The nanobody studied here covers a surface of a DUF4367 domain-containing protein from Nocardia that centres on a helical stretch rich in basic side chains. An acidic N-terminal segment lies to one side of it and a short loop and strand to the other. All structures and binding outcomes here are computed by a structure prediction model, and none is measured experimentally.

Target sequence: MTDIDEAEITTELVLATGEAAAVAYPDWTHAVSTRVQTSRGVSTTIVVAYRGEEGSVVSLFDHRDISHRVRRNSNKLFIAQGEEWAGMKCTVARSGKFRIEYSYDSDEAIRWTNQVFSGLTPEETVEILRPQEM

Starting binder: QVQLQESGGGLVQAGGSLRLSCAASGSDLSDDLMGWYRQAPGKQREFVAISDDEDGYYAGSVKGRFTISRDNAKNTVYLQMNSLEPEDTAVYYCNVMDEEGRYWGQGTQVTVSA

Co-folded model of the target and the binder:
Amino acid sequence: MTDIDEAEITTELVLATGEAAAVAYPDWTHAVSTRVQTSRGVSTTIVVAYRGEEGSVVSLFDHRDISHRVRRNSNKLFIAQGEEWAGMKCTVARSGKFRIEYSYDSDEAIRWTNQVFSGLTPEETVEILRPQEM
Amino acid sequence: QVQLQESGGGLVQAGGSLRLSCAASGSDLSDDLMGWYRQAPGKQREFVAISDDEDGYYAGSVKGRFTISRDNAKNTVYLQMNSLEPEDTAVYYCNVMDEEGRYWGQGTQVTVSA
Repeated sequence: MTDIDEAEITTELVLATGEAAAVAYPDWTHAVSTRVQTSRGVSTTIVVAYRGEEGSVVSLFDHRDISHRVRRNSNKLFIAQGEEWAGMKCTVARSGKFRIEYSYDSDEAIRWTNQVFSGLTPEETVEILRPQEM
Repeated sequence: QVQLQESGGGLVQAGGSLRLSCAASGSDLSDDLMGWYRQAPGKQREFVAISDDEDGYYAGSVKGRFTISRDNAKNTVYLQMNSLEPEDTAVYYCNVMDEEGRYWGQGTQVTVSA
């Protein structure tokens, strides 16, 4: 048990996810940020943005402040929850509704991250992460 | 390449205090989570505390007794441990979480005698 405030961390993660989505689509409708444990001691974080049916893996190379906020808050959540899940998926609607889902199955979770680790094309990643109704 | 060096461990009687230090070198880690974990013999490594730029966060078993602090100019994190109990006996490890993974120091032994 830690004193890490999961509600505060979740709020910051949701906000950062939406800000990341706006980089790709100013009129974004949904966004998904993920954190995936890719091997012992190694993790990755990505954001996928959606505008209706269009989707894109967001490039945050020129937006380090946003990528840092996504990474930091997802790392804090991992620590607060005992460092046991293989993957976390944070889905955010433009309305402010959100959902956080976890996987404890490394074979499932690895599909939620970038092509280097998943072996999936960006287009496949977009489809795998596409939010169901919120 | 990030290197972490802990110091400040030792033997102390119950009720005493120790201050651990961890200096990071090789890279600027001011934006990363830095903290402390510990491992007692025969147990799994457990979370003790982490620090971000502004705040510290603690395991419930140490909150109120331990204080984490950070000096970003020196790339150093500290753990002030007060009111030590025999159950705090462990090897304490410095930890940094960056964009790709975690780095660990060698550890420093803390032994609290009754």

Both chains are numbered sequentially, without an antibody numbering scheme. At the start, binder D32, D52 and D53 form salt bridges with target R71, K76 and R72, respectively, while binder F47, I50 and M97 rest against target I79. Binder residues from Y57 to K63 meet the target's N-terminus, and binder Y37 and R102 reach target E83. The starting design is the first running best.

## Mutant 1: L33D + M97W

The binder receives L33D + M97W, and the predicted outcome is a steep decline in binding. Before mutation, L33 in CDR1 lies against target R72, N75 and K76, and M97 in CDR3 against target N75 and I79. The mutant cannot be placed reliably on the target, so its contacts are unknown and neither mutation can be singled out.

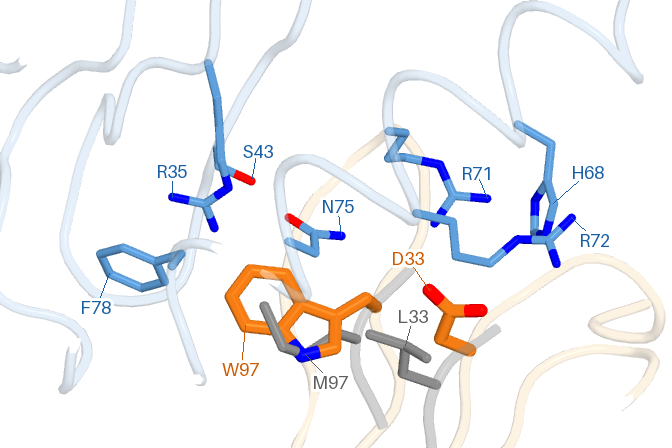
L33D + M97W near target R71, R72, N75 and F78, with old side chains in gray, new ones in orange and target residues in blue. The close-ups each come from a single predicted structure, whose polar contacts are dashed; only those that persist from model to model count as bonds in the text.

## Mutant 2: L33D + E100M

For the L33D + E100M mutant, predicted binding strength shrinks sharply. E100 in CDR3 only grazes target G41, V42 and S43, and again no dependable complex emerges. Suspicion falls on the shared L33D, which trades nonpolar contact for a charge that is costly to bury.

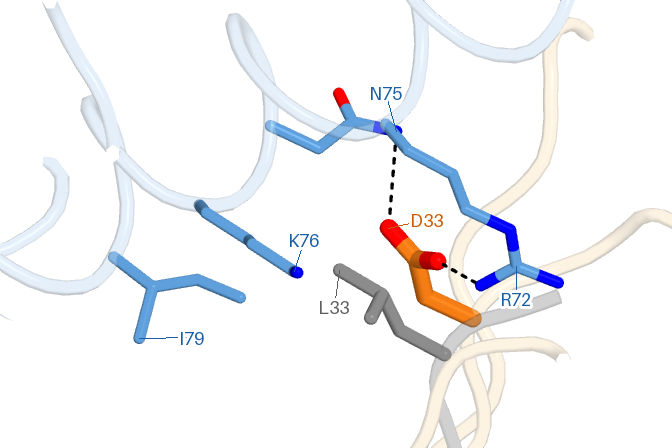
L33D beside target R72, N75, K76 and I79.

## Mutant 3: M97L

With M97L in place, the binder is predicted to bind the target less well. The binding geometry becomes uncertain, although leucine is as hydrophobic as methionine. Its shorter, branched side chain may fit less well against target N75 and I79.

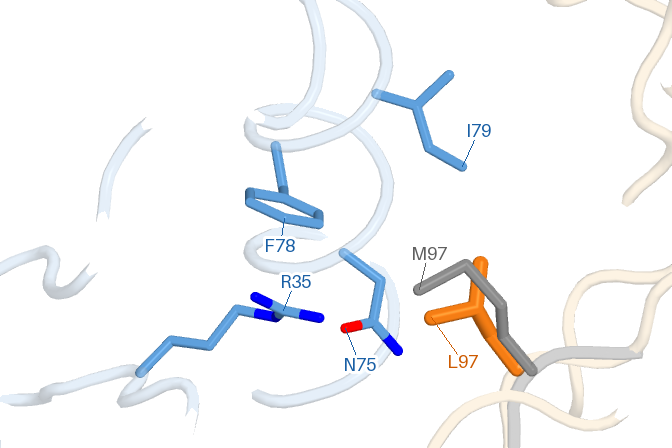
M97L among target R35, N75, F78 and I79.

## Mutant 4: M97W + E100M

M97W + E100M is predicted to be favorable for binding. W97 keeps the contacts with target N75 and I79 and extends to F78, suggesting that a broad aromatic ring suits this patch. M100 skims target G41, V42 and S43 as the glutamate did, and binder L33 loses contact with target N75. The credit cannot be divided, and both mutations enter the running best.

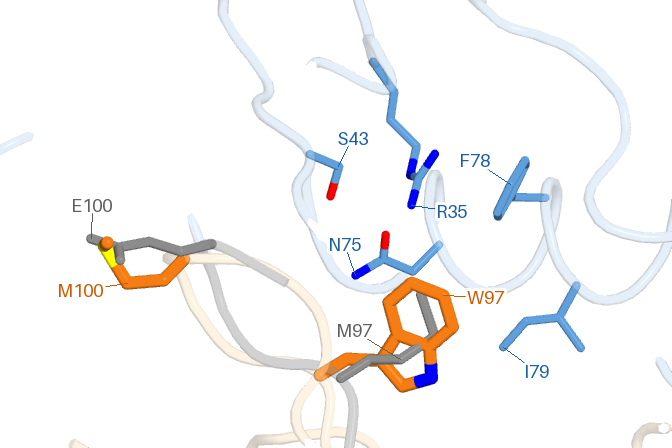
M97W + E100M with target S43, N75, F78 and I79.

## Mutant 5: D98T + R102Q

With D98T + R102Q, the binder appears in the prediction to roughly match the running best. Both mutations lie in CDR3, where position 98 only brushes target R71 with either side chain. Q102 gives up the salt bridge to target E83 but keeps the backbone hydrogen bond with target G41, so the bridge seems dispensable. Neither mutation is kept.

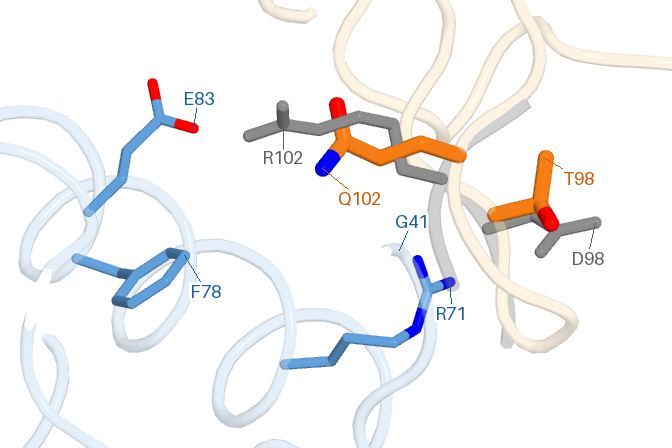
D98T + R102Q near target G41, R71 and E83.

## Mutant 6: L33D + R102Q

One would expect the L33D + R102Q mutant to bind far more weakly than the running best. The leucine's contacts with target R72 and K76 are given up, and the model finds no settled arrangement. Since R102Q is tolerated in mutant 5, L33D is again the likelier cause.

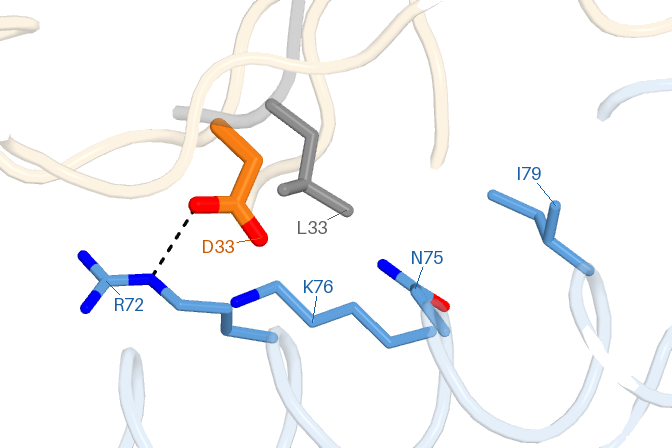
L33D facing target R72, N75, K76 and I79.

## Mutant 7: L33D + D55K

The binder receives L33D + D55K, and the predicted outcome is an improvement. D33 now forms a salt bridge with target K76. In CDR2, where D55 had no steady partner, K55 forms a salt bridge with target E8, while binder I50 draws away from target I79.

Of the mutants so far, only this one accommodates D33. A plausible reading is that K55 replaces a charge unsuited to the neighbourhood of target E8 with an anchor, steadying the complex enough for D33 to pair. Both mutations are carried forward.

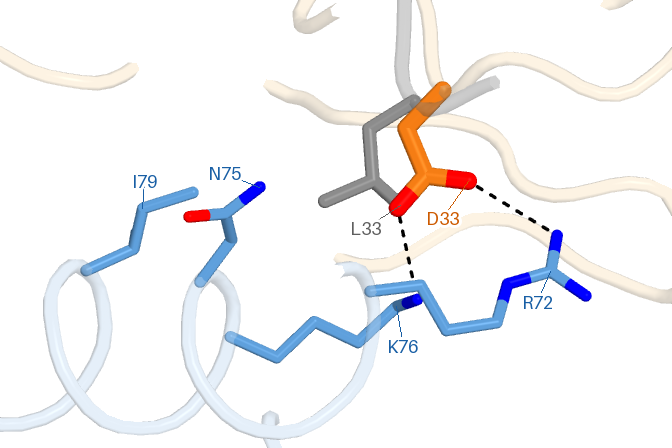
L33D with target R72, N75, K76 and I79.

## Mutant 8: I50F + R102G

For the I50F + R102G mutant, predicted binding falls steeply. I50 in CDR2 is only in marginal contact with target I79, while R102 bonds to target G41 and E83. No trustworthy complex is obtained. Phenylalanine may crowd the interface or glycine may loosen CDR3, but the two effects cannot be separated.

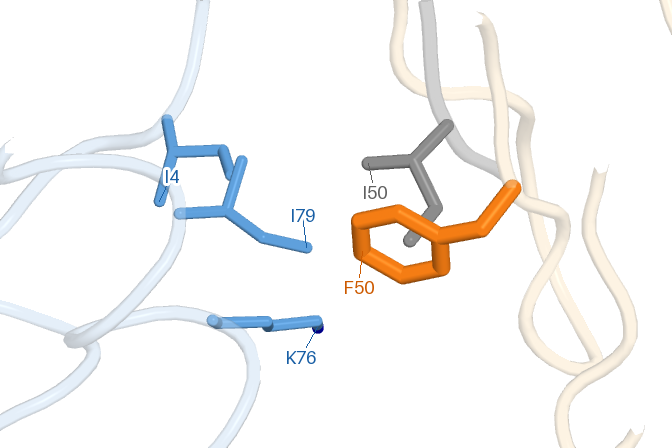
I50F near target I4, K76 and I79.

## Mutant 9: Y58V + R102K

With Y58V + R102K in place, the binder is predicted to bind less well. V58 in CDR2 keeps the backbone hydrogen bonds to target D3 but loses the tyrosine's close packing there, and framework K63 loses its salt bridge to the same residue. K102 preserves the arginine's interactions, so the loss probably arises around target D3.

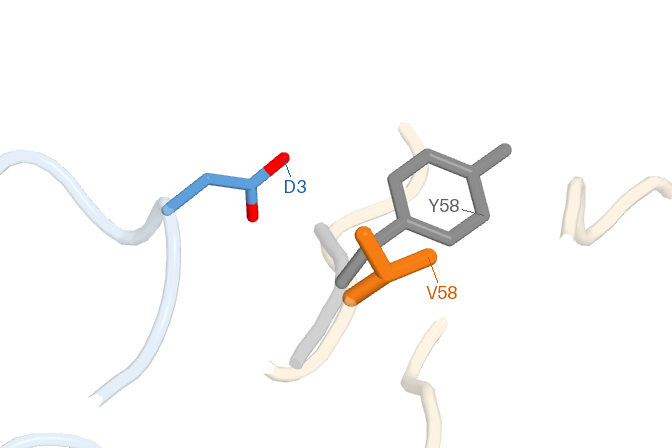
Y58V beside target D3.

## Mutant 10: D31E + Y58E

D31E + Y58E is predicted to be strongly unfavorable for binding. E31 in CDR1 retains the backbone hydrogen bond to target H68. E58 also keeps its backbone bonds, but replaces the ring with a negative charge close to target D3. Repulsion and lost packing are the likely causes, and a new contact between binder Y57 and target D3 does not compensate.

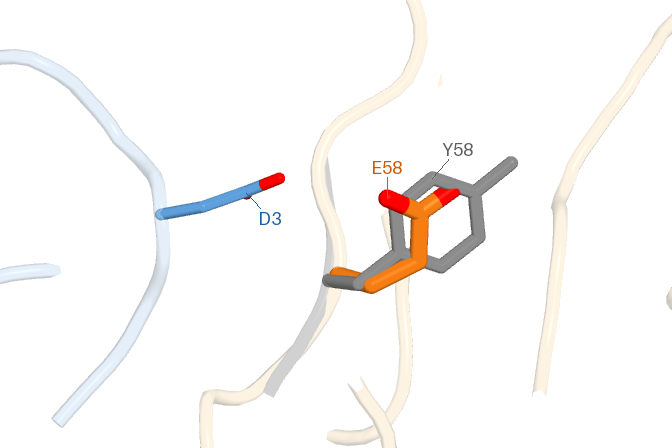
Y58E next to target D3.

## Mutant 11: D31S

With D31S, the modelled binder appears to bind about as well as the running best. S31 keeps the backbone hydrogen bond to target H68 and also settles against that residue. The interaction apparently needs no acidic side chain, and D31 stays.

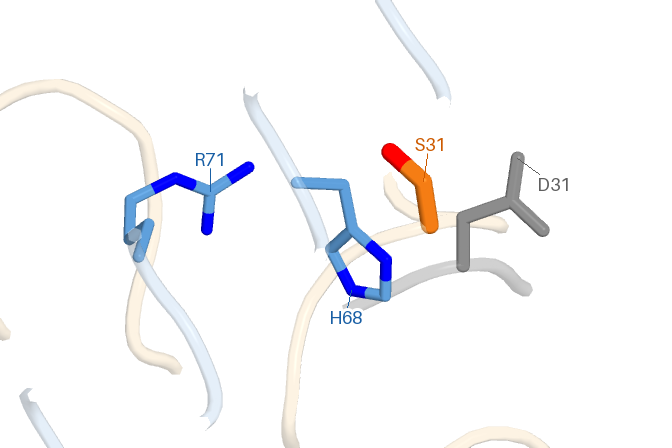
D31S with target H68 and R71.

## Mutant 12: D33A + W97Q

One would expect the D33A + W97Q mutant to bind much more weakly than the running best. Alanine cannot form the salt bridge to target K76, and glutamine lacks the ring that covers target N75, F78 and I79. The mutant has no well-defined placement, and either loss could be responsible.

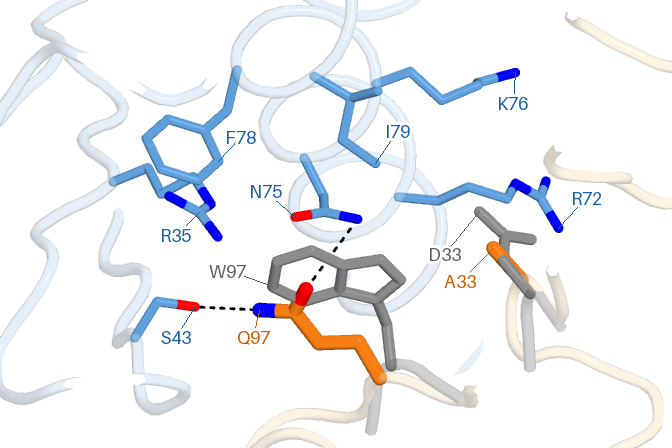
D33A + W97Q near target N75, K76, F78 and I79.

## Mutant 13: D33L + W97I

The binder receives D33L + W97I, and the predicted outcome is a decline. L33 touches target K76 but cannot pair with its charge, and I97 scarcely reaches target N75 and I79. Binder R102 gains contact with target G41, while binder M100 loses a backbone hydrogen bond to target S43 that the running best has acquired. As in mutant 3, a branched aliphatic residue seems a poor fit at 97, although D33L may contribute.

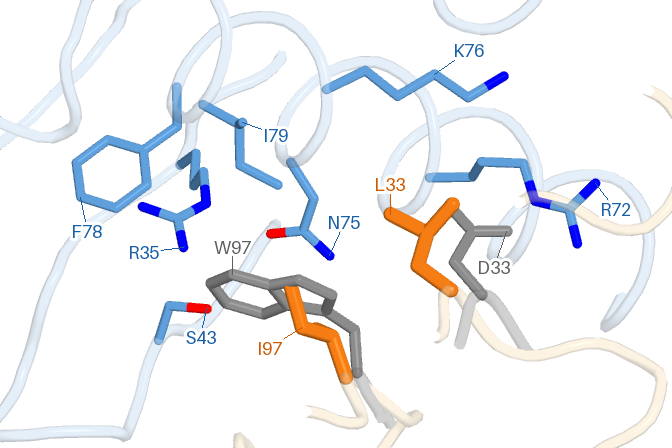
D33L + W97I among target S43, N75, K76, F78 and I79.

## Mutant 14: D32T + R102N

For the D32T + R102N mutant, predicted binding weakens greatly. T32 in CDR1 loses the salt bridge to target R71 and only grazes H68. N102 still touches and hydrogen-bonds to target G41, but no longer backbone to backbone, and the bridge to E83 is gone. Binder D33, W97 and M100 also lose their links to target K76, F78 and S43, respectively. The disturbance is widespread and cannot be assigned to one mutation.

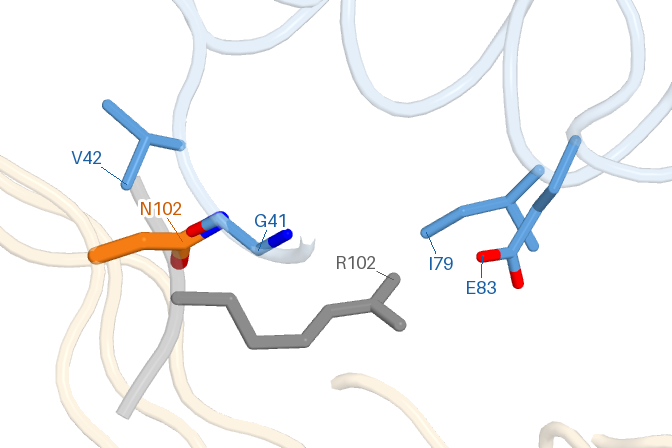
R102N with target G41, V42, I79 and E83.

## Mutant 15: D32Q + D33P

With D32Q + D33P in place, the binder is predicted to bind far less well. The mutations remove the charges that pair with target R71 and K76, and proline may also distort CDR1. These are inferences, since the mutant's position on the target is unresolved.

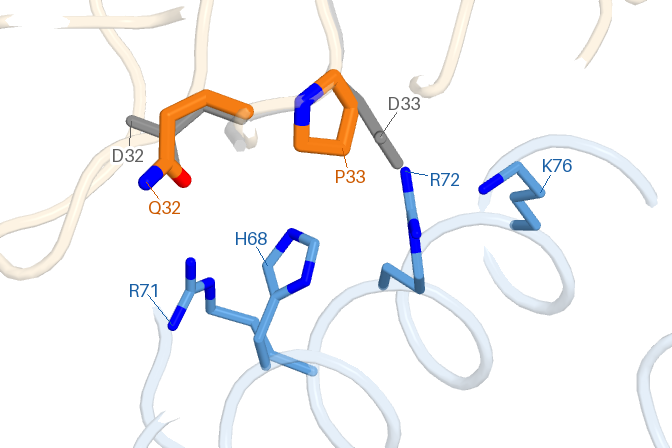
D32Q + D33P laid onto the earlier design's pose, near target H68, R71, R72 and K76.

## Mutant 16: R102Q

R102Q is predicted to be favorable for binding. Q102 keeps the backbone hydrogen bond with target G41 and loses the salt bridge to E83, while binder W97 loses contact with target F78. These changes do not explain the gain. Unlike in mutant 5, the mutation here acts without D98T and alongside D33 and K55. It joins the running best.

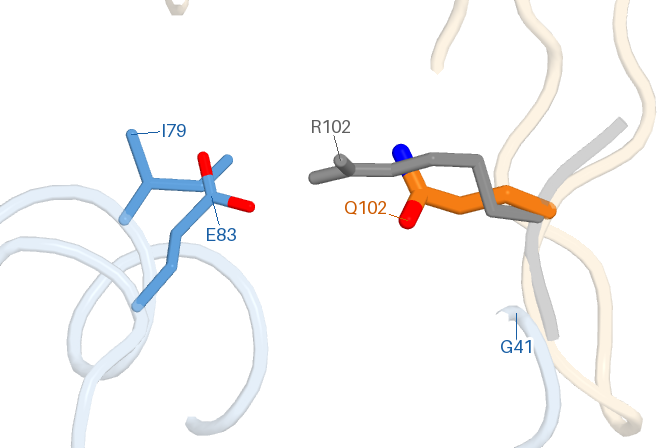
R102Q near target G41, I79 and E83.

## Mutant 17: K55Q

With K55Q, the modelled binder appears to fall far short of the running best. Q55 loses the salt bridge to target E8 and finds no lasting partner. Binder W97 regains target F78 without rescuing the outcome. This single mutation supports the view that the positive charge at 55 is an important anchor, and K55 stays.

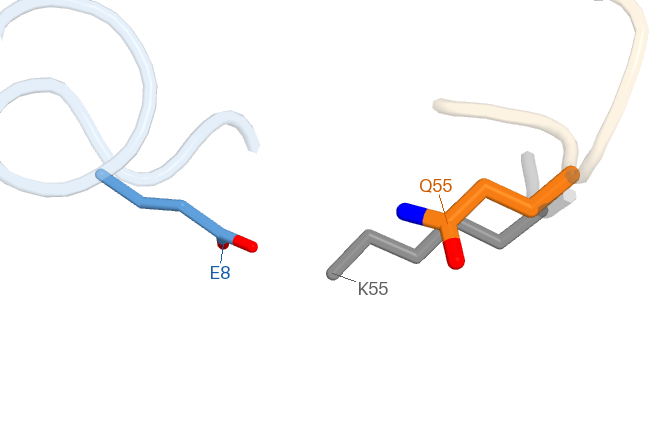
K55Q beside target E8.

## Final design and the target's preferences

The best design overall is mutant 16, which carries L33D + D55K + M97W + E100M + R102Q. It is predicted to bind far better than the start, with a confidently modelled interface.

Final sequence: QVQLQESGGGLVQAGGSLRLSCAASGSDLSDDDMGWYRQAPGKQREFVAISDDEKGYYAGSVKGRFTISRDNAKNTVYLQMNSLEPEDTAVYYCNVWDEMGQYWGQGTQVTVSA

In this complex, binder D33 pairs with both R72 and K76 of the target. Binder W97 lies against target N75 and I79 and makes a backbone hydrogen bond to R71. Binder M100 bonds to the backbone of target S43 and touches F117.

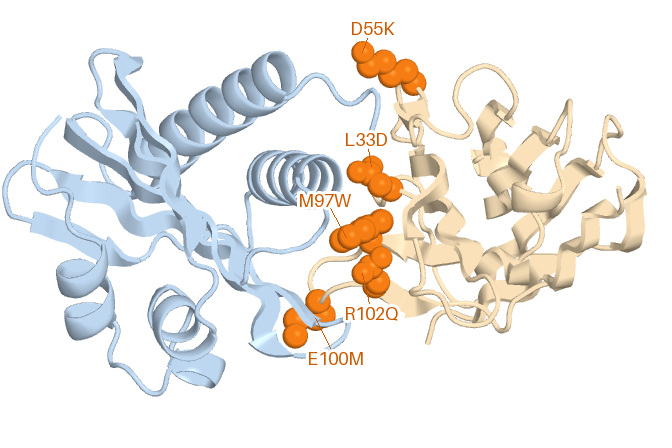
The whole final complex, with the target in pale blue, the binder in pale orange and side chains that differ from the start as orange spheres.

The predictions favor acidic binder residues facing target R71, R72 and K76, and a lysine at binder position 55 facing target E8. Aspartates at 32, 52 and 53 supply this acidity throughout, although the last two are never varied. Aspartate at 33 is favored only in the company of K55. The best designs also have tryptophan at 97 over target N75 and I79, introduced together with methionine at 100, and tyrosine at 58 against target D3. At 102, glutamine is preferred in the final context, keeping the backbone bond to target G41 without a bridge to E83. Position 31 accepts serine as readily as aspartate.

The predictions disfavor removing the charge at 55 or placing leucine at 97. Less certainly, because the mutations come in pairs, they also disfavor neutralizing 32 and 33 in the improved binder, isoleucine or glutamine at 97, valine or an acid at 58, and phenylalanine at 50 combined with glycine at 102.